Mutating a minibinder against a bacterial DsbA-like protein

The binder covers a mixed surface on a bacterial DSBA-like thioredoxin domain-containing protein. A helix and neighboring loops supply aromatic and aliphatic side chains, another loop offers exposed backbone for hydrogen bonding, and several arginines add positive charge.

Target sequence: MNKTTLHYIYDPLCGWCYGASPLIEIADAHPNIILELHGGGMLAGASRLHMDSQFREHIQQSDKRIAAMTGQIFGDDYLKMLNEPNLVLDSAPPLLAILAASKQDSAFAMLKASQHAHYVLGLHISDPNVLSNIAKKIGLDIQQYQHDYAQQEATALDEHIHHSRQLLDQSGSSGFPTLLIKQENKWLRVPLHNYLGDVDKWQQFLDTLVAANN

Starting binder, 72 residues: SQEELLAEVKFPSFLKVNEKRMKKLQKERGVPFAPIIDKKSVESKEGENGAKEFLRLFFPAEEIEKIIEGLK

This is the structural model for those sequences.
């Protein structure tokens, strides 16, 4: 029995990826789907966002569109966090956390918990200490998590981001979120955007996709 | 429909930000910044890639594709 592998190209600080989270959760939970996560590093390291009033206004405008389209909750503490002076949004720490969690088969659990911490609870997921607390809450072995986090930072993050960007380019997609399936040595885009906010149609589509792929 | 919602989206006015000012901020802060996003800026691969990096802050992949294609 062959499972269908889907490749999710995302960033933990991408609002539209938070909007897609209910759809990705359905894919992750699907008994005949294997979900692989590929972090794009939208705001990683040198690309980190130093918030100012201009970016804040447009992020808030985008968040309202995401909420209207998807029903996702943007919490009051998140809205308060966006107004902090000197806020910096850096995707590298949460990507490292997800890579470390993947060593314990918990990459999506870590992504989902990190998005909730950021978009609902207004916690700074660019802070490694916040991420360690999340890892503890989702049940990871903390000593192994901290070891793997440090190892990924030293050796693997840049290569992971580079590979994710190569997949994005090969698929012809311009950004995040992107979901891919490989068929006959070609990367094909799964039309995730068409189902934002419609989990029932998405479930039916995934069942059809899995059936066609067998 | 998602297509009808996308048709109502207006580009933020800051997408036409002064290029000199934004290059200065990028150099000083190490932040990706928006060049002016127009037909001229997306004629090269480098300009198109820069536009995509900035637009990802606010738009999903499919909307970015429509924006870039509409400028060409």
């Amino acid at each position: 029995m062959n499972k269908t592998t889907l490749h999710y190209i995302y960033d933990p600080l991408c609002g539209w990826c938070y909007g897609a989270s209910p759809l990705i959760e359905i894919a992750d939970a699907h008994p005949n789907i294997i979900l692989e996560l590929h972090g794009g590093g939208m705001l990683a390291g040198a690309s980190r966002l130093h918030m100012d009033s201009q970016f804040r206004e447009h992020i808030q405008q985008s968040d309202k569109r995401i909420a209207a389209m998807t029903g996702q909750i943007f919490g009051d503490d998140y809205l308060k966090m966006l107004n902090e002076p000197n806020l910096v949004l850096d995707s590298a720490p949460p990507l490292l956390a997800i890579l470390a969690a993947s060593k314990q088969d918990s990459a999506f659990a870590m992504l989902k918990a990190s998005q909730h911490a950021h978009y609902v609870l207004g916690l700074h997921i660019s802070d490694p200490n916040v991420l360690s607390n999340i890892a503890k809450k989702i049940g990871l072995d903390i000593q192994q998590y901290q070891h793997d986090y440090a190892q990924q930072e030293a050796t693997a993050l840049d290569e992971h981001i580079h590979h994710s960007r190569q997949l994005l380019d090969q698929s012809g997609s311009s950004g995040f979120p992107t979901l891919l399936i490989k068929q006959e040595n070609k990367w094909l885009r799964v039309p995730l955007h068409n189902y934002l906010g419609d989990v029932d149609k998405w479930q039916q589509f995934l069942d059809t996709l899995v059936a066609a792929n067998n | 429909s998602q297509e009808e919602l996308l048709a109502e989206v207006k580009f933020p006015s800051f997408l036409k930000v002064n290029e000199k000012r934004m290059k200065k901020l990028q150099k000083e802060r190490g932040v990706p910044f928006a060049p002016i996003i127009d037909k001229k800026s997306v004629e090269s691969k480098e300009g198109e890639n820069g536009a995509k990096e900035f637009l990802r802050l606010f738009f999903p992949a499919e909307e970015i594709e429509k924006i870039i294609e509409g400028l060409k």

All structures and binding changes here are computed predictions, with no measurement to confirm them.

At the start, binder helix 4 lays R56 against target M42, G175 and F176, L57 against target L43 and F55, and F58 against target F55, H58 and I59. In helix 5, binder A61 makes a backbone-to-backbone hydrogen bond with target F176. Binder E53 pairs with target R165, binder E63 with target R65, and binder E62 and E65 with target R189. All mutations are in the binder. Each variant is built on and compared with the template, meaning the best design so far.

The E53D/E65D variant is predicted to bind about as well as the template. Both acids lose a methylene yet keep their salt bridges, binder D53 to target R165 and binder D65 to target R189. Binder D65 still bonds to the backbone of target S174 and trades packing on that serine for a further hydrogen bond. The chemistry changes little, and the starting design remains the template.

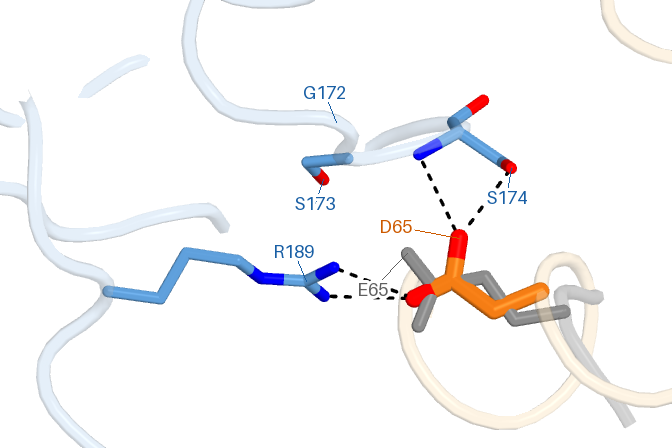
E65D beside target G172, S173, S174 and R189, with the old side chain gray, the new one orange and target residues blue. Each close-up shows one of several predicted models, with close polar atoms joined by dashes; the text counts only contacts that most of the models share.

Once R21I/E65D is introduced, the predicted interaction strengthens. In helix 2, binder R21 only grazes target Q54, whereas I21 rests against target Q54 and F55. Binder F54 meanwhile leaves target F55, and binder D65 bonds as in the previous variant. Covering an aromatic ring with a branched hydrocarbon may help, though neither mutation is tested alone. This variant becomes the template.

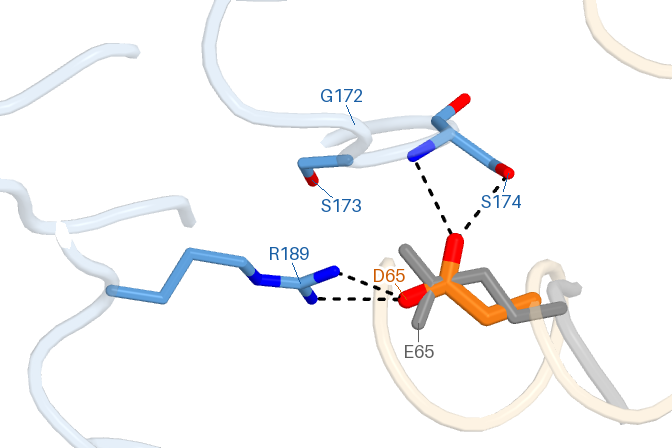
E65D with target G172, S173, S174 and R189.

N18Y/Q26N is computed to be highly unfavorable for binding. Neither helix 2 position has a lasting target contact in the template. Binder Y18 now reaches target H58, binder N26 stays out of contact, and binder F54 returns to target F55. These added contacts do not explain the loss, and both mutations are dropped.

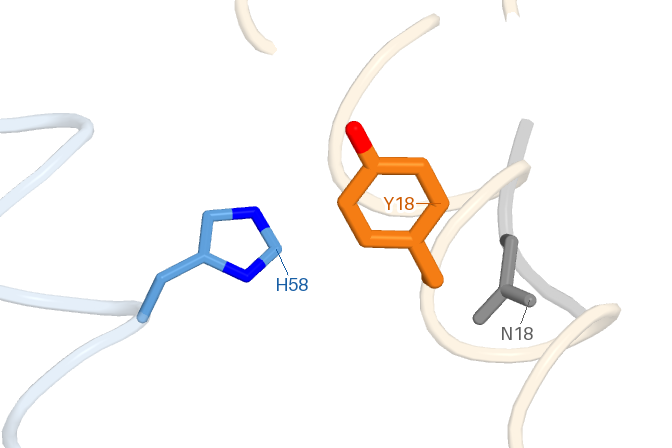
N18Y near target H58, with the old binder overlaid on the new pose.

Introduce N18Y/Q26N/E53D and the prediction is a steep decline in binding. Here neither Y18 nor N26 of the binder engages the target, binder D53 keeps the bridge to target R165, and the binder sits differently. Since N18Y/Q26N fares badly with or without E53D, that pair is the likely cause. The template stays.

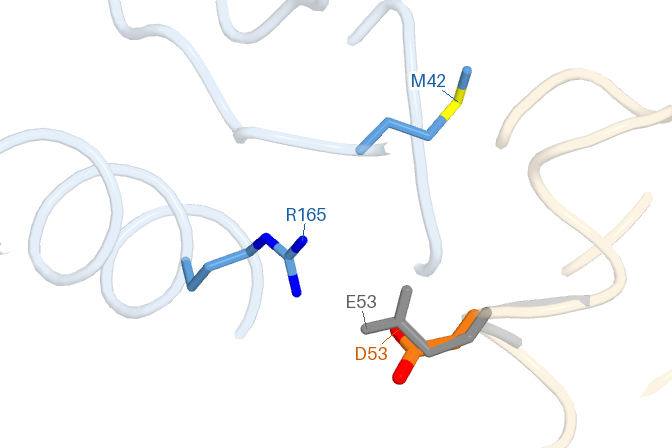
E53D with target M42 and R165.

The P35K/E53D variant is expected to bind far less avidly than the template. Binder loop position 35 has no stable target contact as either residue, while binder D53 holds target R165 and adds packing against target M42. The binder moves on the surface. Removing proline can loosen a loop, but the contacts do not identify which mutation costs binding, and neither is kept.

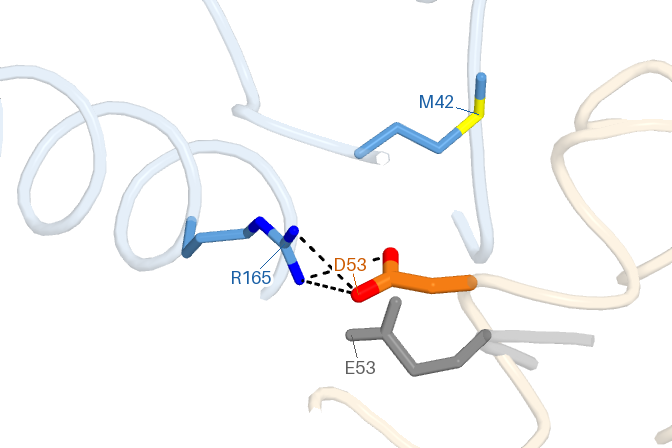
E53D alongside target M42 and R165.

With K39L/N49D in place, the modelled interaction weakens sharply. Binder positions 39, in helix 3, and 49, in helix 4, are off the interface before and after, yet the binder changes position. Both mutations make its net charge more negative, but no direct contact accounts for the result. The template is unchanged.

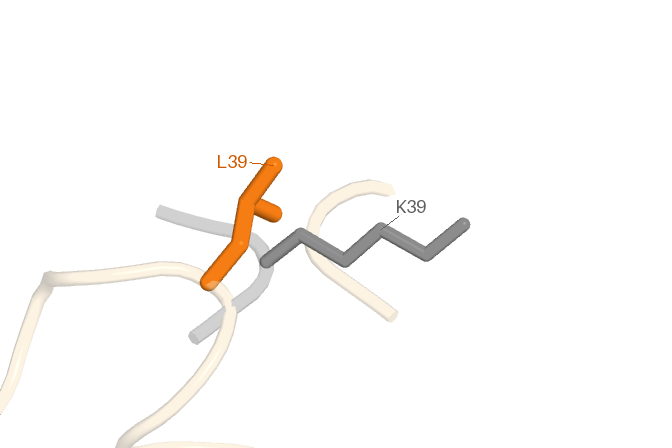
K39L, with no target residue near enough to draw.

R29N/R56A/A61S is predicted to be very unfavorable for binding, and is discarded. In the template, binder R29 in helix 2 touches target S47, binder R56 lies across target M42, G175 and F176 while bonding to the S174 backbone, and binder A61 fits against target G175 and F176. The variant cannot be placed reliably, so its contacts are unknown. Alanine can supply neither the reach nor the side-chain hydrogen bond of arginine, making R56A a plausible but unisolated cause.

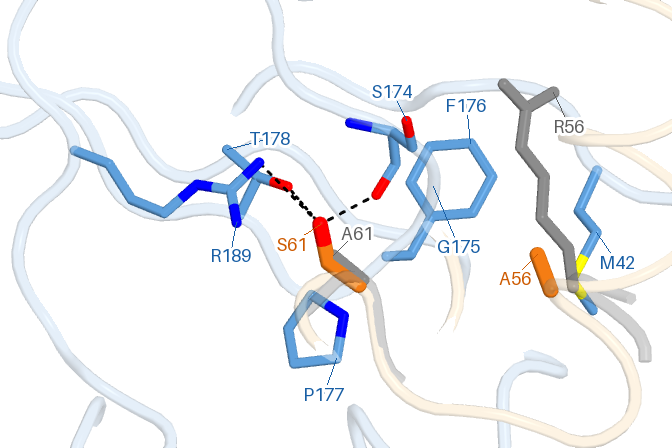
A61S and R56A with target M42, S174, G175, F176, P177, T178 and R189.

Introducing K20R/E62G brings a decline in predicted binding. Binder position 20 in helix 2 stays clear of the target. Binder E62 leans on target H193, whereas G62 merely brushes target R189. The binder also shifts, and its E53 loses the bridge to target R165. Glycine removes both a side chain and an acid and tends to destabilize helices, so it is the likelier cause. The template stands.

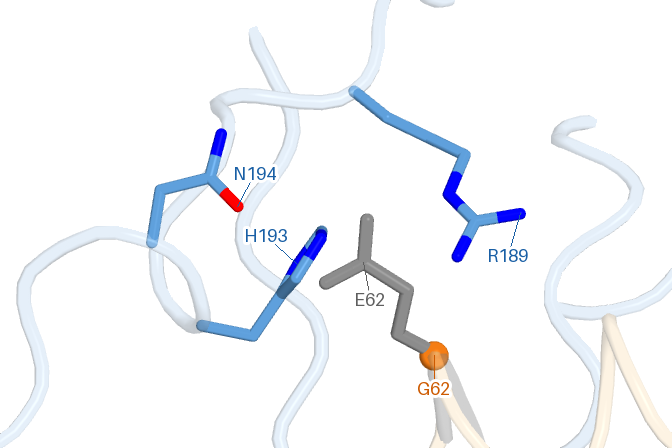
E62G with target R189, H193 and N194.

The R29M/D65S variant is expected to bind less avidly than the template. Binder M29 gives up the contact with target S47. Binder S65 still hydrogen bonds to target S174, but lacks the aspartate's bond to that residue's backbone and its salt bridge to target R189, and the binder settles differently. A neutral hydroxyl seems an incomplete substitute for a carboxylate here, although either mutation could contribute. Neither carries forward.

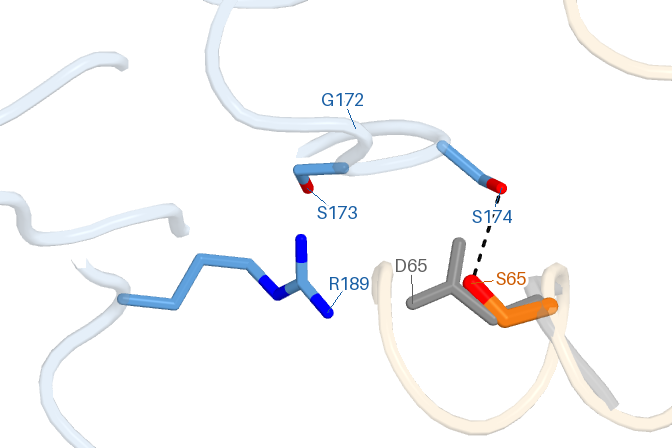
D65S with target G172, S173, S174 and R189.

Once I21V/R56Q/A61P is introduced, the computed interaction weakens greatly. The shorter binder V21 no longer reaches target Q54 or F55. Binder Q56 keeps target G175 and the S174 backbone bond but loses M42 and F176. Binder P61 lies along target S174 through P177, yet proline has no amide hydrogen to donate, and the backbone bond to target F176 disappears. Binder D65 also loses its bond to the target S174 backbone. Any of these losses may matter, and the template is retained.

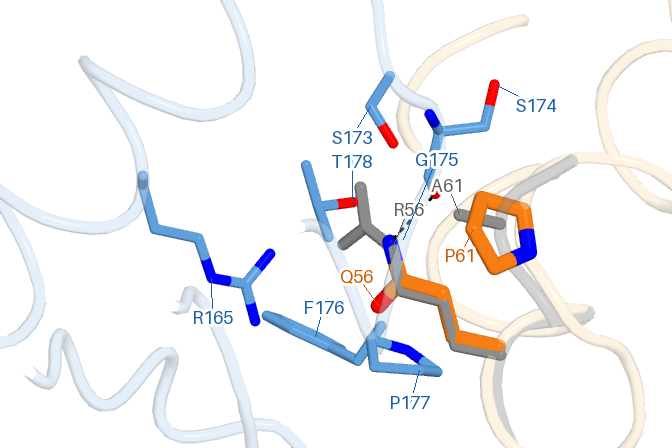
A61P and R56Q with target R165 and S173 through T178.

L5W/F58W is modelled as unfavorable for binding. Binder position 5 in helix 1 makes no lasting contact either way. Binder W58 keeps target F55 and H58 and the backbone hydrogen bond to target W16, but loses the packing on target I59 and the bond to target S62. Neighboring binder L57 comes off target F55. The larger indole probably fits this site less well than a phenyl ring. The variant is set aside.

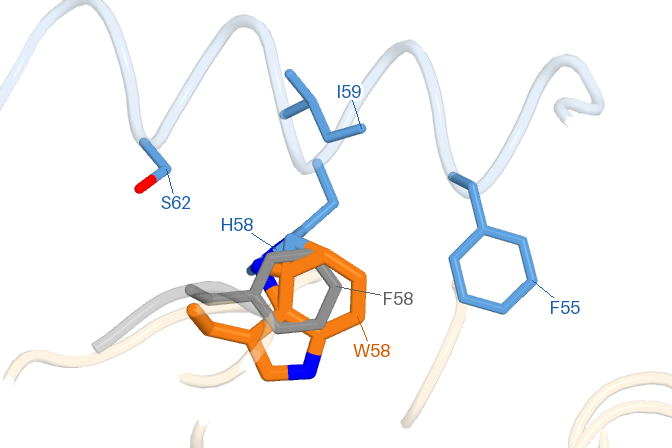
F58W with target F55, H58, I59 and S62.

Introduce K52L/E62Q and the result is a large drop in predicted binding. The template sets binder K52, in helix 4, against target S174 and binder E62 against target H193. The variant has no dependable placement to compare. Neutralizing an acid near target R189 may hurt, as E62G also suggests, but the effect of K52L cannot be separated. Both are dropped.

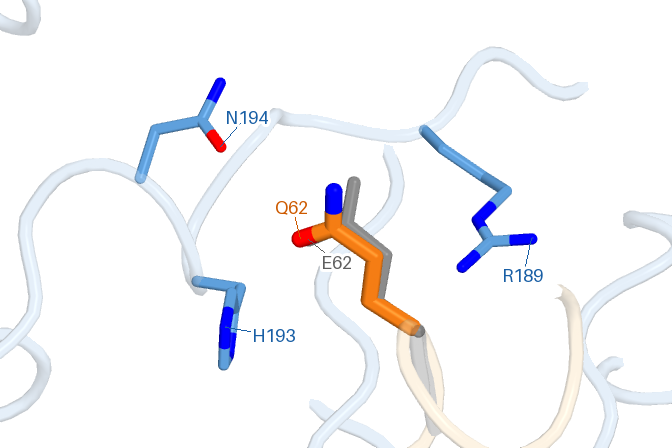
E62Q with target R189, H193 and N194.

The F11E/I37E variant is predicted to bind more avidly than the template. Both binder loop positions change from hydrophobic to acidic, without holding the target before or after. New contacts appear instead along helix 2: binder V17 meets target Q54, binder K20 forms a salt bridge with target D52, and binder R29 hydrogen bonds to target S47. The benefit therefore looks indirect, perhaps through the seating of that helix. This variant becomes the template.

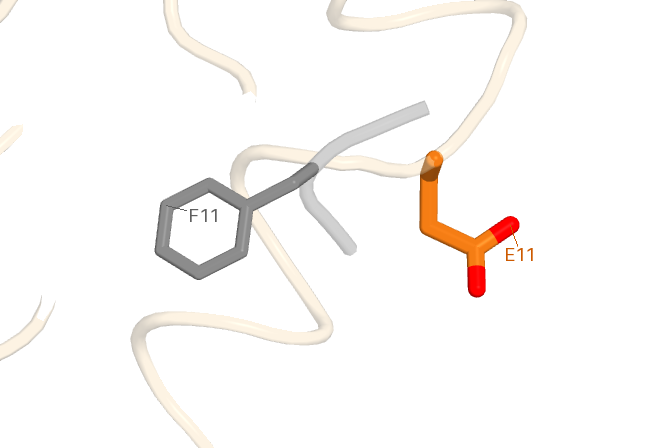
F11E with the old binder overlaid on the new pose and no target residue close enough to show.

With E8M/E28N/P35K added, the modelled interaction strengthens. In helix 1, binder M8 lies against target R65, where E8 has no stable contact. Binder N28 in helix 2 skims target A46 just as E28 does, and binder position 35 remains off the interface. Binder S13 gains a hydrogen bond to target H58, and binder I21 and K24 gain target L49, while binder L57 and A61 lose packing on target F55 and F176, respectively. P35K also appears in an earlier steep loss, so its company seems to matter. All three mutations enter the template.

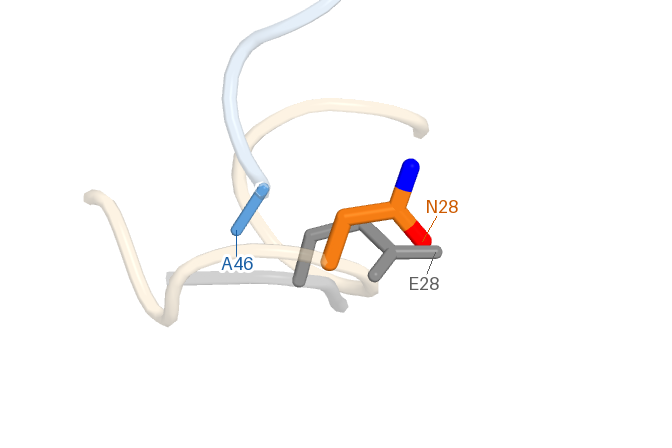
E28N beside target A46.

M8E/I21R/N28E is predicted to be roughly neutral for binding. These reversions cost binder position 8 its contact with target R65 and leave position 28 skimming target A46. Binder R21 keeps target F55 and exchanges packing on target L49 for hydrogen bonds to the backbone of target S47 and R48. Binder K24 and L57 also leave target L49, while binder V17, K20 and L57 gain target F55. The exchanges appear to balance, suggesting that neither M8 nor I21 is essential to this binder. The template stays.

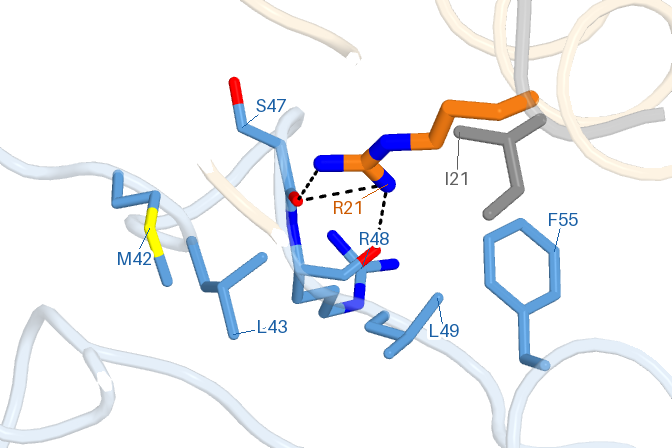
I21R with target M42, L43, S47, R48, L49 and F55.

Introducing E53Q/R56S/P60Y gives a severe decline in computed binding. The mutations remove the charge that pairs with target R165, the long side chain spanning target M42, G175 and F176, and the loop proline resting on target W16. No trustworthy arrangement of the complex emerges, so the damage cannot be apportioned. None is kept.

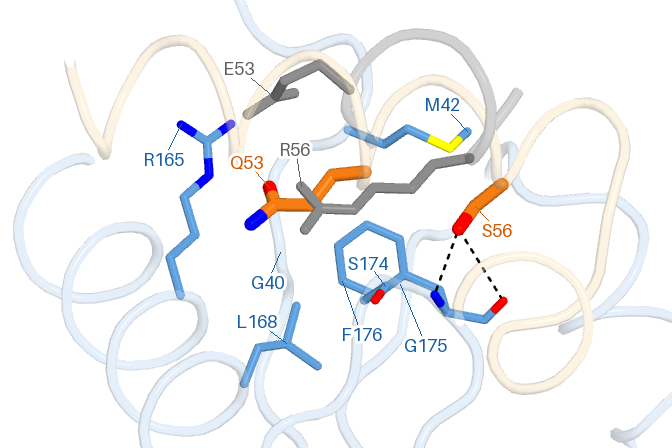
R56S and E53Q with target G40, M42, R165, L168, S174, G175 and F176.

The best design overall carries E8M/F11E/R21I/E28N/P35K/I37E/E65D. It is predicted to bind far better than the start, and its interface is modelled with confidence.

Final sequence: SQEELLAMVKEPSFLKVNEKIMKKLQKNRGVPFAKIEDKKSVESKEGENGAKEFLRLFFPAEEIDKIIEGLK

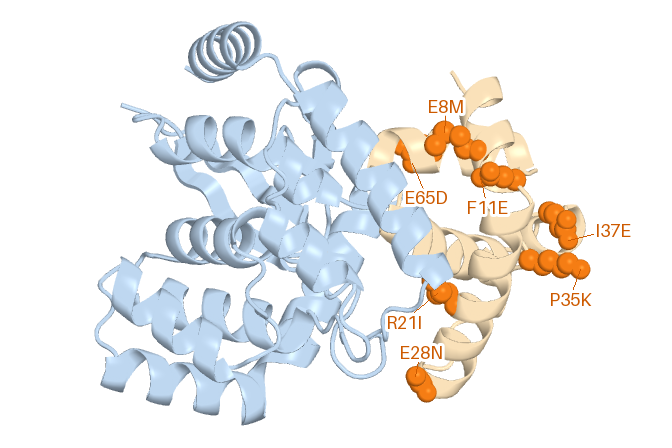
The whole final complex, with the target pale blue, the binder pale orange and side chains that differ from the start as orange spheres.

The predictions favor preserving the core across binder helices 4 and 5. That means arginine at 56 to span target M42, G175 and F176, leucine at 57 against target M42, L43 and L49, and phenylalanine at 58 against target F55, H58 and I59. It also means proline at binder 60 on target W16, and a small residue with a free backbone amide at binder 61 beside target F176. Around this core they favor acids facing the target's arginines: binder 53 toward R165, 63 toward R65, and 62 and 65 toward R189. Either glutamate or aspartate can make the bridges from 53 and 65.

Predicted gains accompany fuller contact between binder helix 2 and target S47, L49, D52, Q54, F55 and H58. Binder position 21 can contribute through isoleucine packing or, in a suitable background, arginine hydrogen bonds, and acids at binder loop positions 11 and 37 are favored as a pair. The predictions argue against shortening binder R56, neutralizing the interface acids, enlarging F58, placing proline at 61, or introducing N18Y/Q26N or K39L/N49D, though every warning rests on combined mutations. Positions away from the interface deserve care too, since changing them moves predicted binding in both directions.